# Antibody contacts on the charged strands of a DUF2283 protein

A binder at this site faced a mixed surface: strands on which lysine, arginine and glutamate lay among nonpolar side chains. It had to cover the nonpolar patches without leaving nearby charges unpartnered. The target was a DUF2283 domain-containing protein from Methanobacterium, possibly a single domain of it, and the binder was an antibody Fv.

Target: MINKKPEKMGMEYDLKNDSLFLYKKDKTNYNESIEIGEDFILDFDENSVPISFEMLDVSKILGVKKFSVKNLKKLSGVIGISKDSIRIKLEFIVPAHREKLKKPVLFEVPNDFNLPNTITNLDLAKA

Starting design: VH: QVQLQQSGSELVRPGASVKLSCKASGYTFTDFDMHWVKQRPGQGLEWIGTIDPEDGEAYYDEKFKNKATLTVDTSSSTAFMQLSSLTSEDSAVYFCTRYSFLYFDEDDFNYWGQGTLVTVSA VL: QAVVTQESALTTSPGETVTLTCRSSTGAGRGVVAVNWVQEKPDHFFTGLIGDFSYRLPGVPARFSGSLIGHKAALTITGAQTEDESVYFCALYNGFQWVFGGGTKLTVL

A model of the two together, with the target as the first chain:
Amino acid sequence: MINKKPEKMGMEYDLKNDSLFLYKKDKTNYNESIEIGEDFILDFDENSVPISFEMLDVSKILGVKKFSVKNLKKLSGVIGISKDSIRIKLEFIVPAHREKLKKPVLFEVPNDFNLPNTITNLDLAKA
Amino acid sequence: QVQLQQSGSELVRPGASVKLSCKASGYTFTDFDMHWVKQRPGQGLEWIGTIDPEDGEAYYDEKFKNKATLTVDTSSSTAFMQLSSLTSEDSAVYFCTRYSFLYFDEDDFNYWGQGTLVTVSA
Amino acid sequence: QAVVTQESALTTSPGETVTLTCRSSTGAGRGVVAVNWVQEKPDHFFTGLIGDFSYRLPGVPARFSGSLIGHKAALTITGAQTEDESVYFCALYNGFQWVFGGGTKLTVL
């Protein structure tokens, strides 16, 4: 069992294009990217460790207005790479009409990329 | 070892309220959501709702929003469910079970309380 | 509102492959984020089997597998054992709440 301290991530939301970019705030050496389905791009360093990702069509995937994504209250996630699969689980807390909505998202694809096993926990960094 | 210990059976009158408890041990209480599930005889399982012990926020199935109230006491690692305005339709066994969406290789609904029988009798 | 439907009962024999299905009234496609399978043994002894559609939980025998088949969630037992006789529930997560099925009683003769 791994109960690792989450990586503190920076975030940029492109309102016009409805894309969300999360990145490690520490200096990293980018190496390569993979596309996971049509909605997710995952970036890796030289040691095949996830360092950033971009999620497309975020407001559509969550079923909320772009305003809710822009003003999200919390984002937590985990990226799990195993021999057989890559799973990305994200949990958004967004505002909507005087309440907070919890919106989980799961992306799962086969690991056809020969990526080594890893588990990366992430949270948005506070300002 | 993870254990969820529920309170004992309840025999109650229509219109009354009852408060059930689920005491957790063997793990960090605030790391998992606590879910409540209803099982009537010969019926399947009905999800009632969940509570996040970290902030006390609860979420309910629409059918139970005006029936159940979920709370936690983190100092005692105990979750509670209050059922109000009881009717015969509320007679069932009620279970607590833990879950966390953000963990891999953790026990998804693998640990359940033993159940609390609630009987609503005129 | 959503109703999750499972076979009420299935009968199989030791060594046979059996598939249990789980369907929501709104379909298993968009709006379903995860599917879990839970086993109930006598006296309300519940244990988890499958999470996140197909992830087999630690300690669960390899003969159990989860999948999506034609917009239905499925639990397949390859090479059923007599000890697999129990009630199996599916739970569908729609991103906000879980909806459980009525359970399938599996008999292994």
């Amino acid at each position: 069992m791994i109960n690792k301290k989450p990586e503190k991530m920076g975030m940029e939301y492109d309102l016009k294009n409805d894309s969300l970019f999360l990145y490690k705030k520490d200096k990293t050496n980018y190496n390569e990217s993979i596309e996971i389905g049509e909605d997710f791009i995952l970036d890796f360093d030289e040691n095949s460790v996830p360092i950033s990702f971009e999620m497309l069509d975020v407001s559509k995937i969550l079923g909320v207005k772009k305003f809710s994504v822009k003003n999200l209250k919390k984002l937590s996630g985990v990226i799990g790479i195993s021999k057989d699969s890559i799973r990305i689980k994200l949990e958004f807390i967004v505002p909507a009409h005087r309440e907070k909505l919890k919106k989980p998202v799961l992306f799962e694809v086969p690991n056809d990329f020969n990526l080594p096993n890893t588990i990366t926990n992430l949270d948005l960094a506070k300002a | 070892q993870v254990q969820l210990q529920q309170s004992g059976s309840e025999l109650v009158r229509p219109g009354a309220s009852v408060k059930l408890s689920c005491k957790a041990s063997g793990y960090t209480f605030t790391d998992f959501d606590m879910h409540w599930v209803k099982q009537r005889p010969g019926q399947g399982l009905e999800w009632i709702g969940t509570i996040d012990p970290e902030d006390g926020e609860a979420y309910y199935d629409e059918k139970f929003k005006n029936k159940a109230t979920l709370t936690v006491d983190t100092s005692s690692s105990t979750a509670f469910m209050q059922l109000s305005s009881l009717t015969s339709e509320d007679s069932a066994v009620y279970f607590c079970t833990r879950y966390s969406f953000l963990y891999f290789d953790e026990d998804d609904f693998n640990y359940w309380g033993q159940g609390t029988l609630v009987t609503v009798s005129a | 509102q959503a109703v999750v439907t499972q076979e009420s009962a299935l009968t199989t024999s030791p060594g046979e492959t059996v598939t249990l299905t789980c369907r929501s009234s709104t379909g298993a496609g968009r709006g379903v984020v995860a599917v879990n399978w839970v086993q109930e043994k006598p006296d309300h002894f519940f244990t988890g089997l499958i999470g996140d559609f197909s992830y087999r939980l630690p300690g669960v025998p390899a003969r159990f597998s989860g999948s999506l088949i034609g917009h239905k969630a499925a639990l397949t037992i390859t090479g059923a054992q007599t000890e697999d006789e129990s009630v199996y529930f599916c739970a569908l997560y729609n991103g906000f709440q879980w909806v459980f099925g009525g359970g399938t009683k599996l008999t292994v003769l």

All structures and outcomes were computed, and none was measured. Numbering is sequential along each chain, not by an antibody scheme. Antibody residues are labelled heavy-chain or light-chain.

Initially, heavy-chain Phe101, Leu102 and Phe104 of CDR-H3 lay against the target's strands, and acidic residues from both chains met the target's Arg87, Lys89 and Lys102. Each trial was compared with the working design, the best up to that point.

## Trial 1

Heavy-chain Glu57Asp shortened a CDR-H2 acid that only grazed the target's Lys100. With it applied, predicted binding was maintained, and the working design stood. The aspartate had no steady contact, suggesting that the glutamate had contributed little.

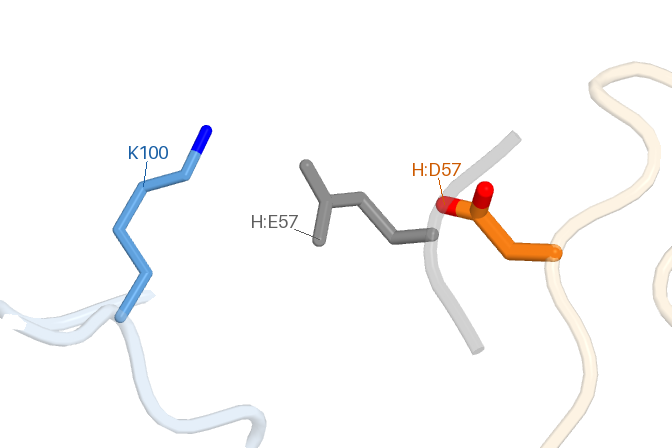
Heavy-chain Glu57Asp beside target Lys100, with the old side chain gray, the new one orange and target residues blue. Dashes in these pictures mark polar contacts in a single prediction; the text goes by what most predictions agree on, which may be fewer bonds.

## Trial 2

Heavy-chain Asp31Gln + Tyr59Glu + Phe101Tyr changed all three heavy-chain loops. Asp31 had no steady partner, and Tyr59 rested on the target's Lys102. Phe101 packed against the target's Lys89, Pro104, Val105 and Leu106, its backbone hydrogen-bonding to Lys89.

The combination was predicted to impair binding severely and was dropped. It could not be placed reliably on the target. A hydroxyl may have suited the largely nonpolar surroundings of heavy-chain position 101 poorly, but losing the Tyr59 ring could also have mattered.

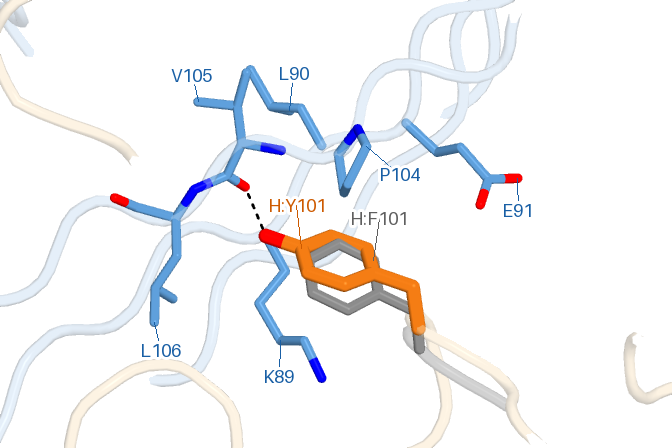
Heavy-chain Phe101Tyr with target Lys89, Glu91 and Pro104 to Leu106.

## Trial 3

Heavy-chain Phe101Gln + Phe104Asp was combined with light-chain Gly95Pro. Phe101 lay as before, while Phe104 covered the target's Val78, Ile79, Gly80, Arg87 and Lys89. Gly95, in CDR-L3, skimmed the target's Lys102 to Pro104.

The variant's computed affinity was far lower, and it was discarded. No dependable pose emerged. Replacing both rings with polar groups plausibly removed much of the hydrophobic contact, although proline's backbone constraint could have contributed.

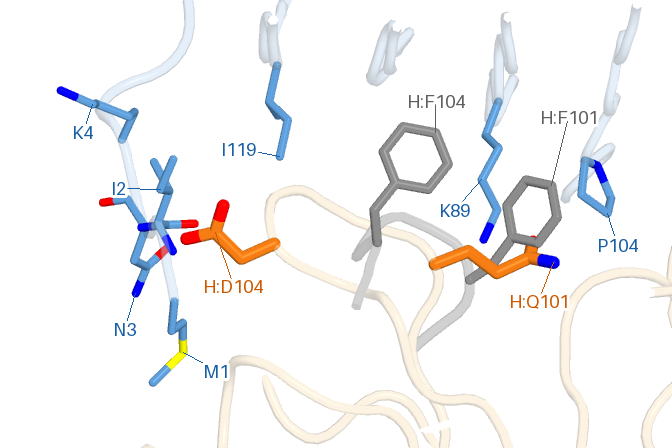
Heavy-chain Phe101Gln + Phe104Asp, laid onto the earlier design's pose, near target Met1 to Lys4, Lys89, Pro104 and Ile119.

## Trial 4

Heavy-chain Phe101Tyr returned with light-chain Asp52Leu + Phe96Tyr. Besides the ring between the target's Lys89 and Pro104, this altered Asp52 of CDR-L2, which formed salt bridges with target Arg87 and Lys89 and touched Leu106. Phe96 only brushed target Lys102.

With these applied, modelled binding was greatly reduced, and none was kept. The pose was again uncertain. Leucine could not have compensated the target's positive charges, but its effect was inseparable from those of the tyrosines.

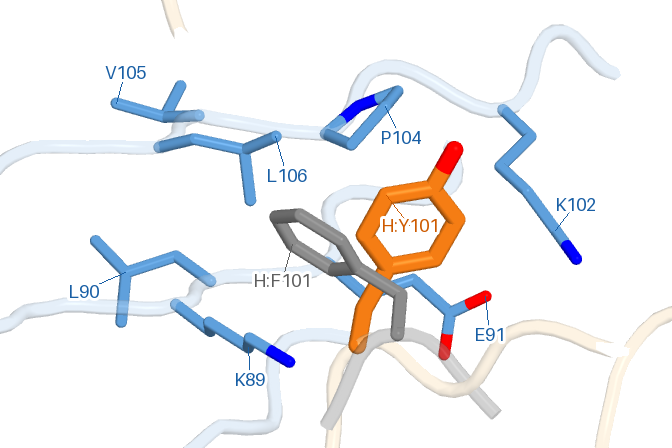
Heavy-chain Phe101Tyr among target Lys89, Glu91, Lys102 and Pro104 to Leu106.

## Trial 5

Light-chain Asn94Ser changed a CDR-L3 residue with no steady target contact. It was predicted to improve binding and entered the working design.

The serine made no steady contact either. Elsewhere, light-chain Tyr55 gained a hydrogen bond to the target's Glu108, and light-chain Phe96 settled against target Lys103. The smaller residue may have let the loop sit differently, though no direct contact explained the gain.

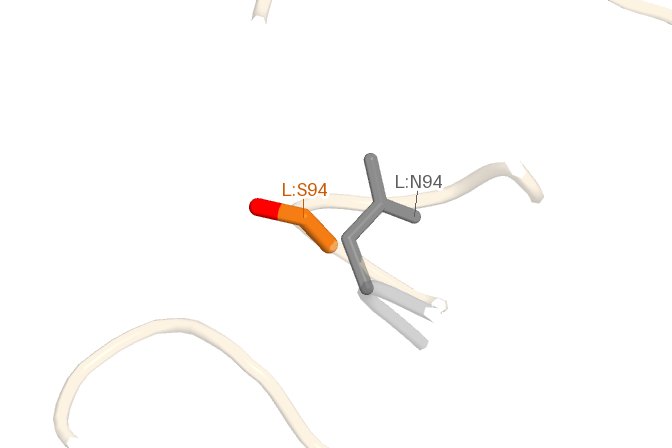
Light-chain Asn94Ser, with no target residue close enough to draw.

## Trial 6

Heavy-chain Tyr103Ser was combined with light-chain Val32Thr + Tyr55His. Tyr103 touched the target's Ile2 and hydrogen-bonded through its backbone to Lys89. Val32, in CDR-L1, had no steady partner. Tyr55 lay against target Arg87 and hydrogen-bonded to Ser85 and Glu108.

The variant's expected affinity was higher, and all three were carried forward. Heavy-chain Ser103 kept the backbone bond, which needed no ring. Light-chain Thr32 grazed target Leu106, while His55 retained Arg87 and Glu108 but not Ser85. These contacts did not explain the improvement, and no substitution could be credited individually.

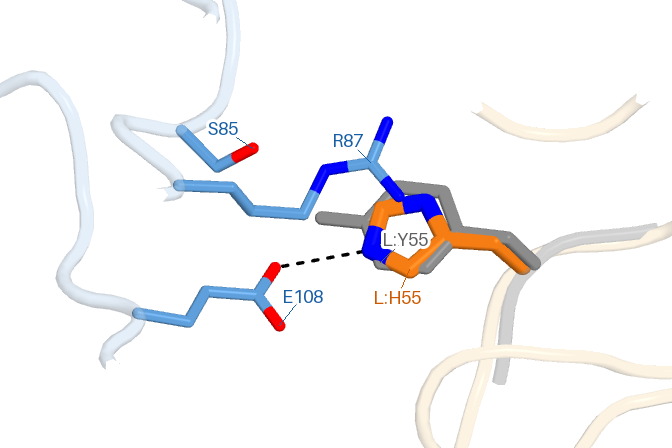
Light-chain Tyr55His with target Ser85, Arg87 and Glu108.

## Trial 7

Heavy-chain Phe104Met was joined by light-chain Arg30Glu + Phe96Tyr. Phe104 still covered the target's Val78 to Gly80, Arg87 and Lys89. Arg30, in CDR-L1, paired with target Asp39 and Asp57, and Phe96 now lay against Val64, Leu101 and Lys103.

With these applied, predicted binding was roughly maintained, so none was adopted. Heavy-chain Met104 kept the target's Val78, Arg87 and Lys89. Light-chain Glu30 had no steady contact, and Tyr96 shifted to hydrogen-bond with target Lys102, whose backbone lost its bond to light-chain Tyr93. The arginine's salt bridges were apparently dispensable, or their loss was offset.

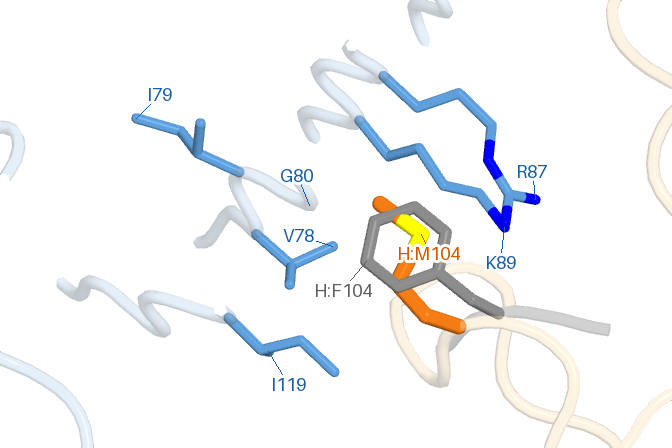
Heavy-chain Phe104Met with target Val78 to Gly80, Arg87, Lys89 and Ile119.

## Trial 8

Heavy-chain Phe101Val came with light-chain Val33Tyr + Tyr93Ile. Phe101 packed against the target's Lys89, Pro104 and Val105, and Val33 had no steady contact. Tyr93 rested on target Pro104 and hydrogen-bonded to the backbone of Lys102.

The set was predicted to impair binding severely and was rejected. No trustworthy pose was found. Both rings beside the target's Pro104 had become smaller, branched side chains, possibly leaving it poorly covered. Crowding by the new tyrosine was another possibility.

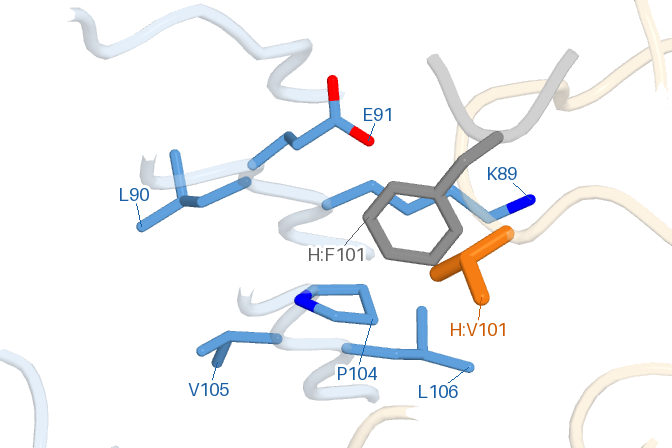
Heavy-chain Phe101Val with target Lys89, Glu91 and Pro104 to Leu106.

## Trial 9

Light-chain Ser54Asn enlarged a CDR-L2 residue without a steady partner. The variant's computed affinity was about the same, and the serine stayed.

The asparagine hydrogen-bonded to the target's Glu108, but light-chain His55 lost its own bond there. Light-chain Thr32 gained a backbone bond with target Leu106, while heavy-chain Asp105 lost a salt bridge to Arg87. The gains and losses may simply have cancelled.

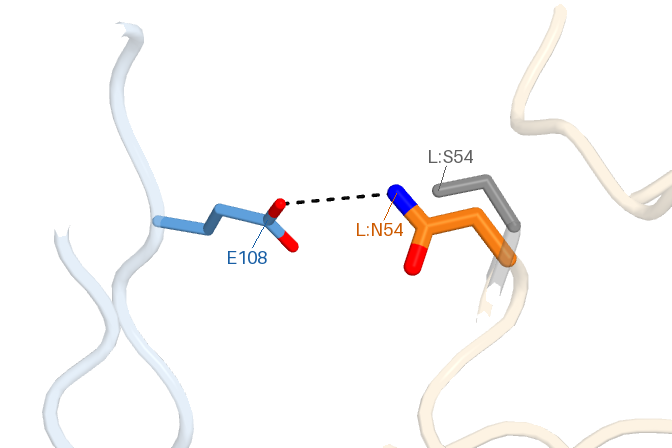
Light-chain Ser54Asn beside target Glu108.

## Trial 10

Light-chain Arg30Glu + Ala34Ile + Phe96Tyr altered CDR-L1 and CDR-L3. Arg30 paired with the target's Asp39 and Asp57, Ala34 had no steady contact, and Phe96 lay against target Val64, Leu101 and Lys103.

With these applied, modelled binding held about level, leaving the working design unchanged. Glu30 found the target's Lys103, and Ile34 just reached Pro104. Tyr96 kept the ring's packing and hydrogen-bonded to the backbone of target Leu62 and Gly63. Having both acids and bases nearby may have let this edge accept either charge.

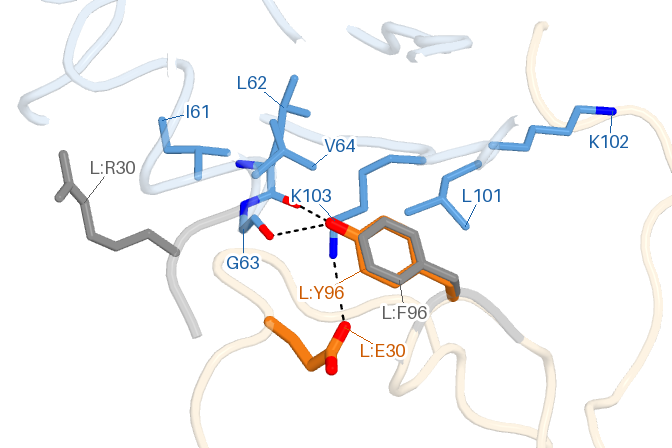
Light-chain Phe96Tyr + Arg30Glu near target Ile61 to Val64 and Leu101 to Lys103.

## Trial 11

Heavy-chain Ala58Thr changed a CDR-H2 residue with no steady contact. It made no real difference to predicted binding and was not retained.

The threonine likewise had no partner. Heavy-chain Glu57 gained a salt bridge to the target's Lys100, and heavy-chain Glu106 replaced Asp105 as a partner of target Arg87. These pairings seemed easily rearranged.

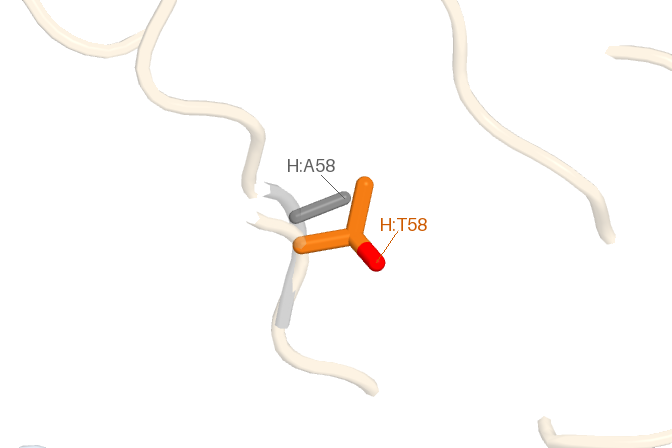
Heavy-chain Ala58Thr, with no target residue within drawing range.

## Trial 12

Heavy-chain Glu57Asp was tried on the updated design, where the glutamate still only grazed the target's Lys100. Expected affinity was again about the same, and the glutamate remained.

This time the aspartate formed a salt bridge with that lysine. Water competes well for exposed charges, which could explain why the result was alike with or without the pairing.

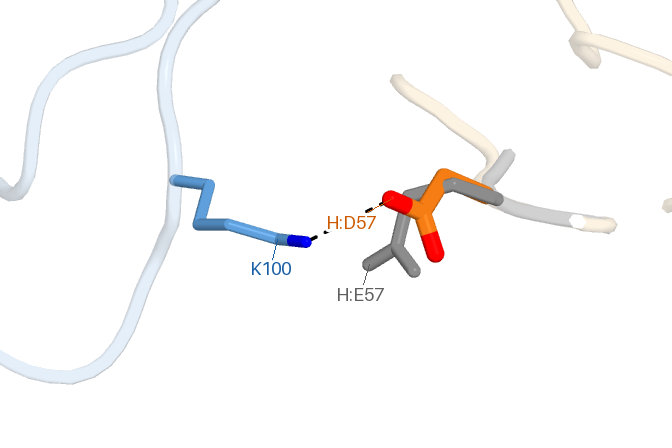
Heavy-chain Glu57Asp next to target Lys100.

## Trial 13

Light-chain Ala34Ile was now tried alone, replacing the CDR-L1 alanine that had no steady contact. With it applied, predicted binding was enhanced, and it joined the working design.

The isoleucine packed against the target's Pro104, Val105 and Leu106. Light-chain Thr32 gained hydrogen bonds to the backbone of target Leu106 and Glu108, and light-chain Phe53 met Glu108, although heavy-chain Asp105 lost Arg87. The added nonpolar bulk probably filled space beside this strand. In trial 10, the accompanying substitutions may have prevented that fit or masked its benefit.

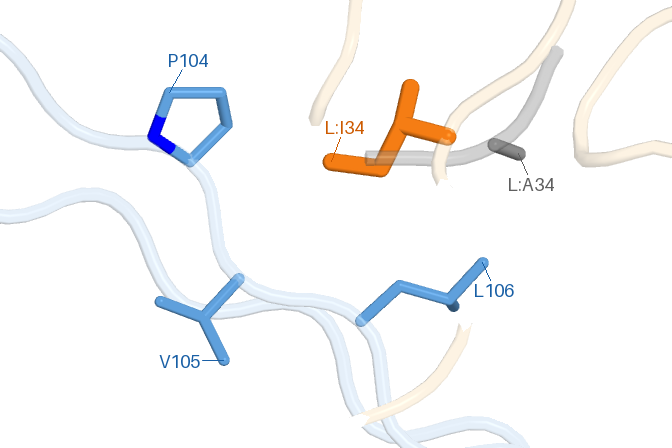
Light-chain Ala34Ile with target Pro104, Val105 and Leu106.

## Trial 14

Heavy-chain Phe104Met was tried alone. The ring covered the target's Val78 to Gly80, Arg87, Lys89 and now Ile119. The substitution made little difference to computed binding, and phenylalanine was kept.

Methionine retained only the target's Val78, Arg87 and Lys89. A flexible hydrophobic chain against the valine and the aliphatic stems of those basic residues apparently sufficed.

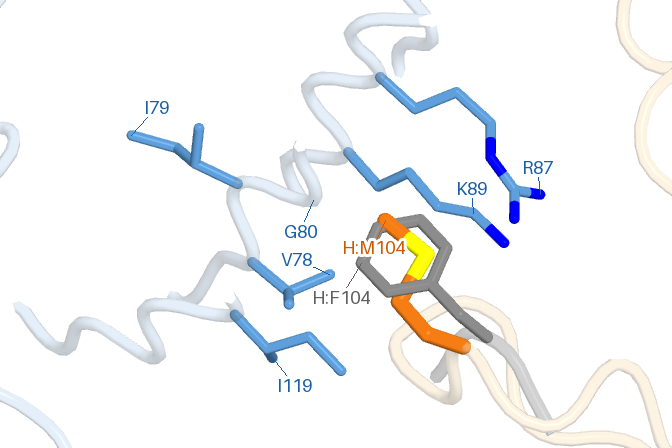
Heavy-chain Phe104Met beside target Val78 to Gly80, Arg87, Lys89 and Ile119.

## Trial 15

Light-chain Ile34Pro replaced the side chain lying along the target's Pro104 to Leu106. The variant's predicted affinity was about the same, so isoleucine stayed.

Proline packed against target Pro104 alone. Light-chain Thr32 and Phe53 lost their Glu108 contacts, while light-chain Tyr93 gained target Lys103. Reaching Pro104 with more bulk than alanine may therefore have mattered more than spanning the whole stretch.

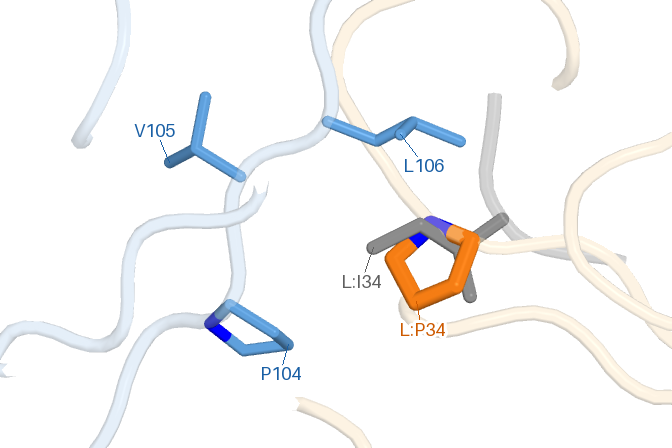
Light-chain Ile34Pro with target Pro104, Val105 and Leu106.

## What the predictions favored

The best design came from trial 13, carrying heavy-chain Tyr103Ser and light-chain Val32Thr + Ala34Ile + Tyr55His + Asn94Ser. Its interface was modelled with confidence, and its predicted binding was far better than the starting design's.

Final design: VH: QVQLQQSGSELVRPGASVKLSCKASGYTFTDFDMHWVKQRPGQGLEWIGTIDPEDGEAYYDEKFKNKATLTVDTSSSTAFMQLSSLTSEDSAVYFCTRYSFLSFDEDDFNYWGQGTLVTVSA VL: QAVVTQESALTTSPGETVTLTCRSSTGAGRGTVIVNWVQEKPDHFFTGLIGDFSHRLPGVPARFSGSLIGHKAALTITGAQTEDESVYFCALYSGFQWVFGGGTKLTVL

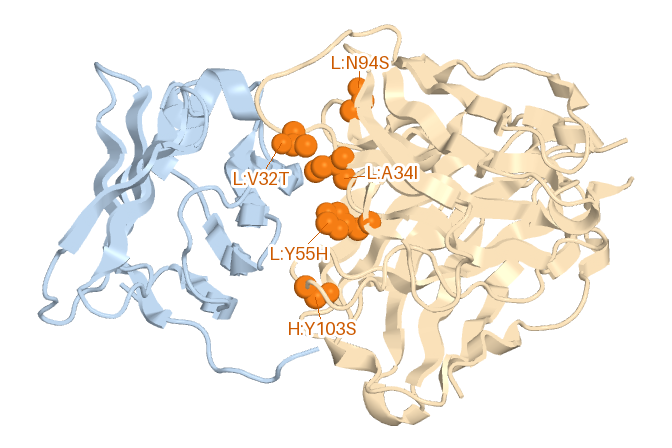
The final complex, with the target pale blue, the binder pale orange and side chains differing from the start as orange spheres.

The predictions favored nonpolar cover for the target's Pro104 to Leu106, supplied by heavy-chain Phe101, light-chain Tyr93 and isoleucine or proline at light-chain 34. On the neighbouring strands, heavy-chain Leu102 and either phenylalanine or methionine at heavy-chain 104 covered the region around target Val78.

Around this core, the best design placed light-chain Asp52 against the target's Arg87 and Lys89, and heavy-chain Asp33 and Tyr59 against Lys102. Light-chain Thr32 and His55 supplied hydrogen bonds around target Glu108. Serine was favored at light-chain 94 and sufficed at heavy-chain 103. Extra polar contacts at the margins, such as those from heavy-chain 57 or light-chain 54, brought no predicted gain.

The predictions most disfavored combinations that replaced heavy-chain Phe101, including those that also removed light-chain Asp52 or Tyr93 or put an acid at heavy-chain 104. None of these substitutions was isolated, so they were risks to avoid, with no single cause established.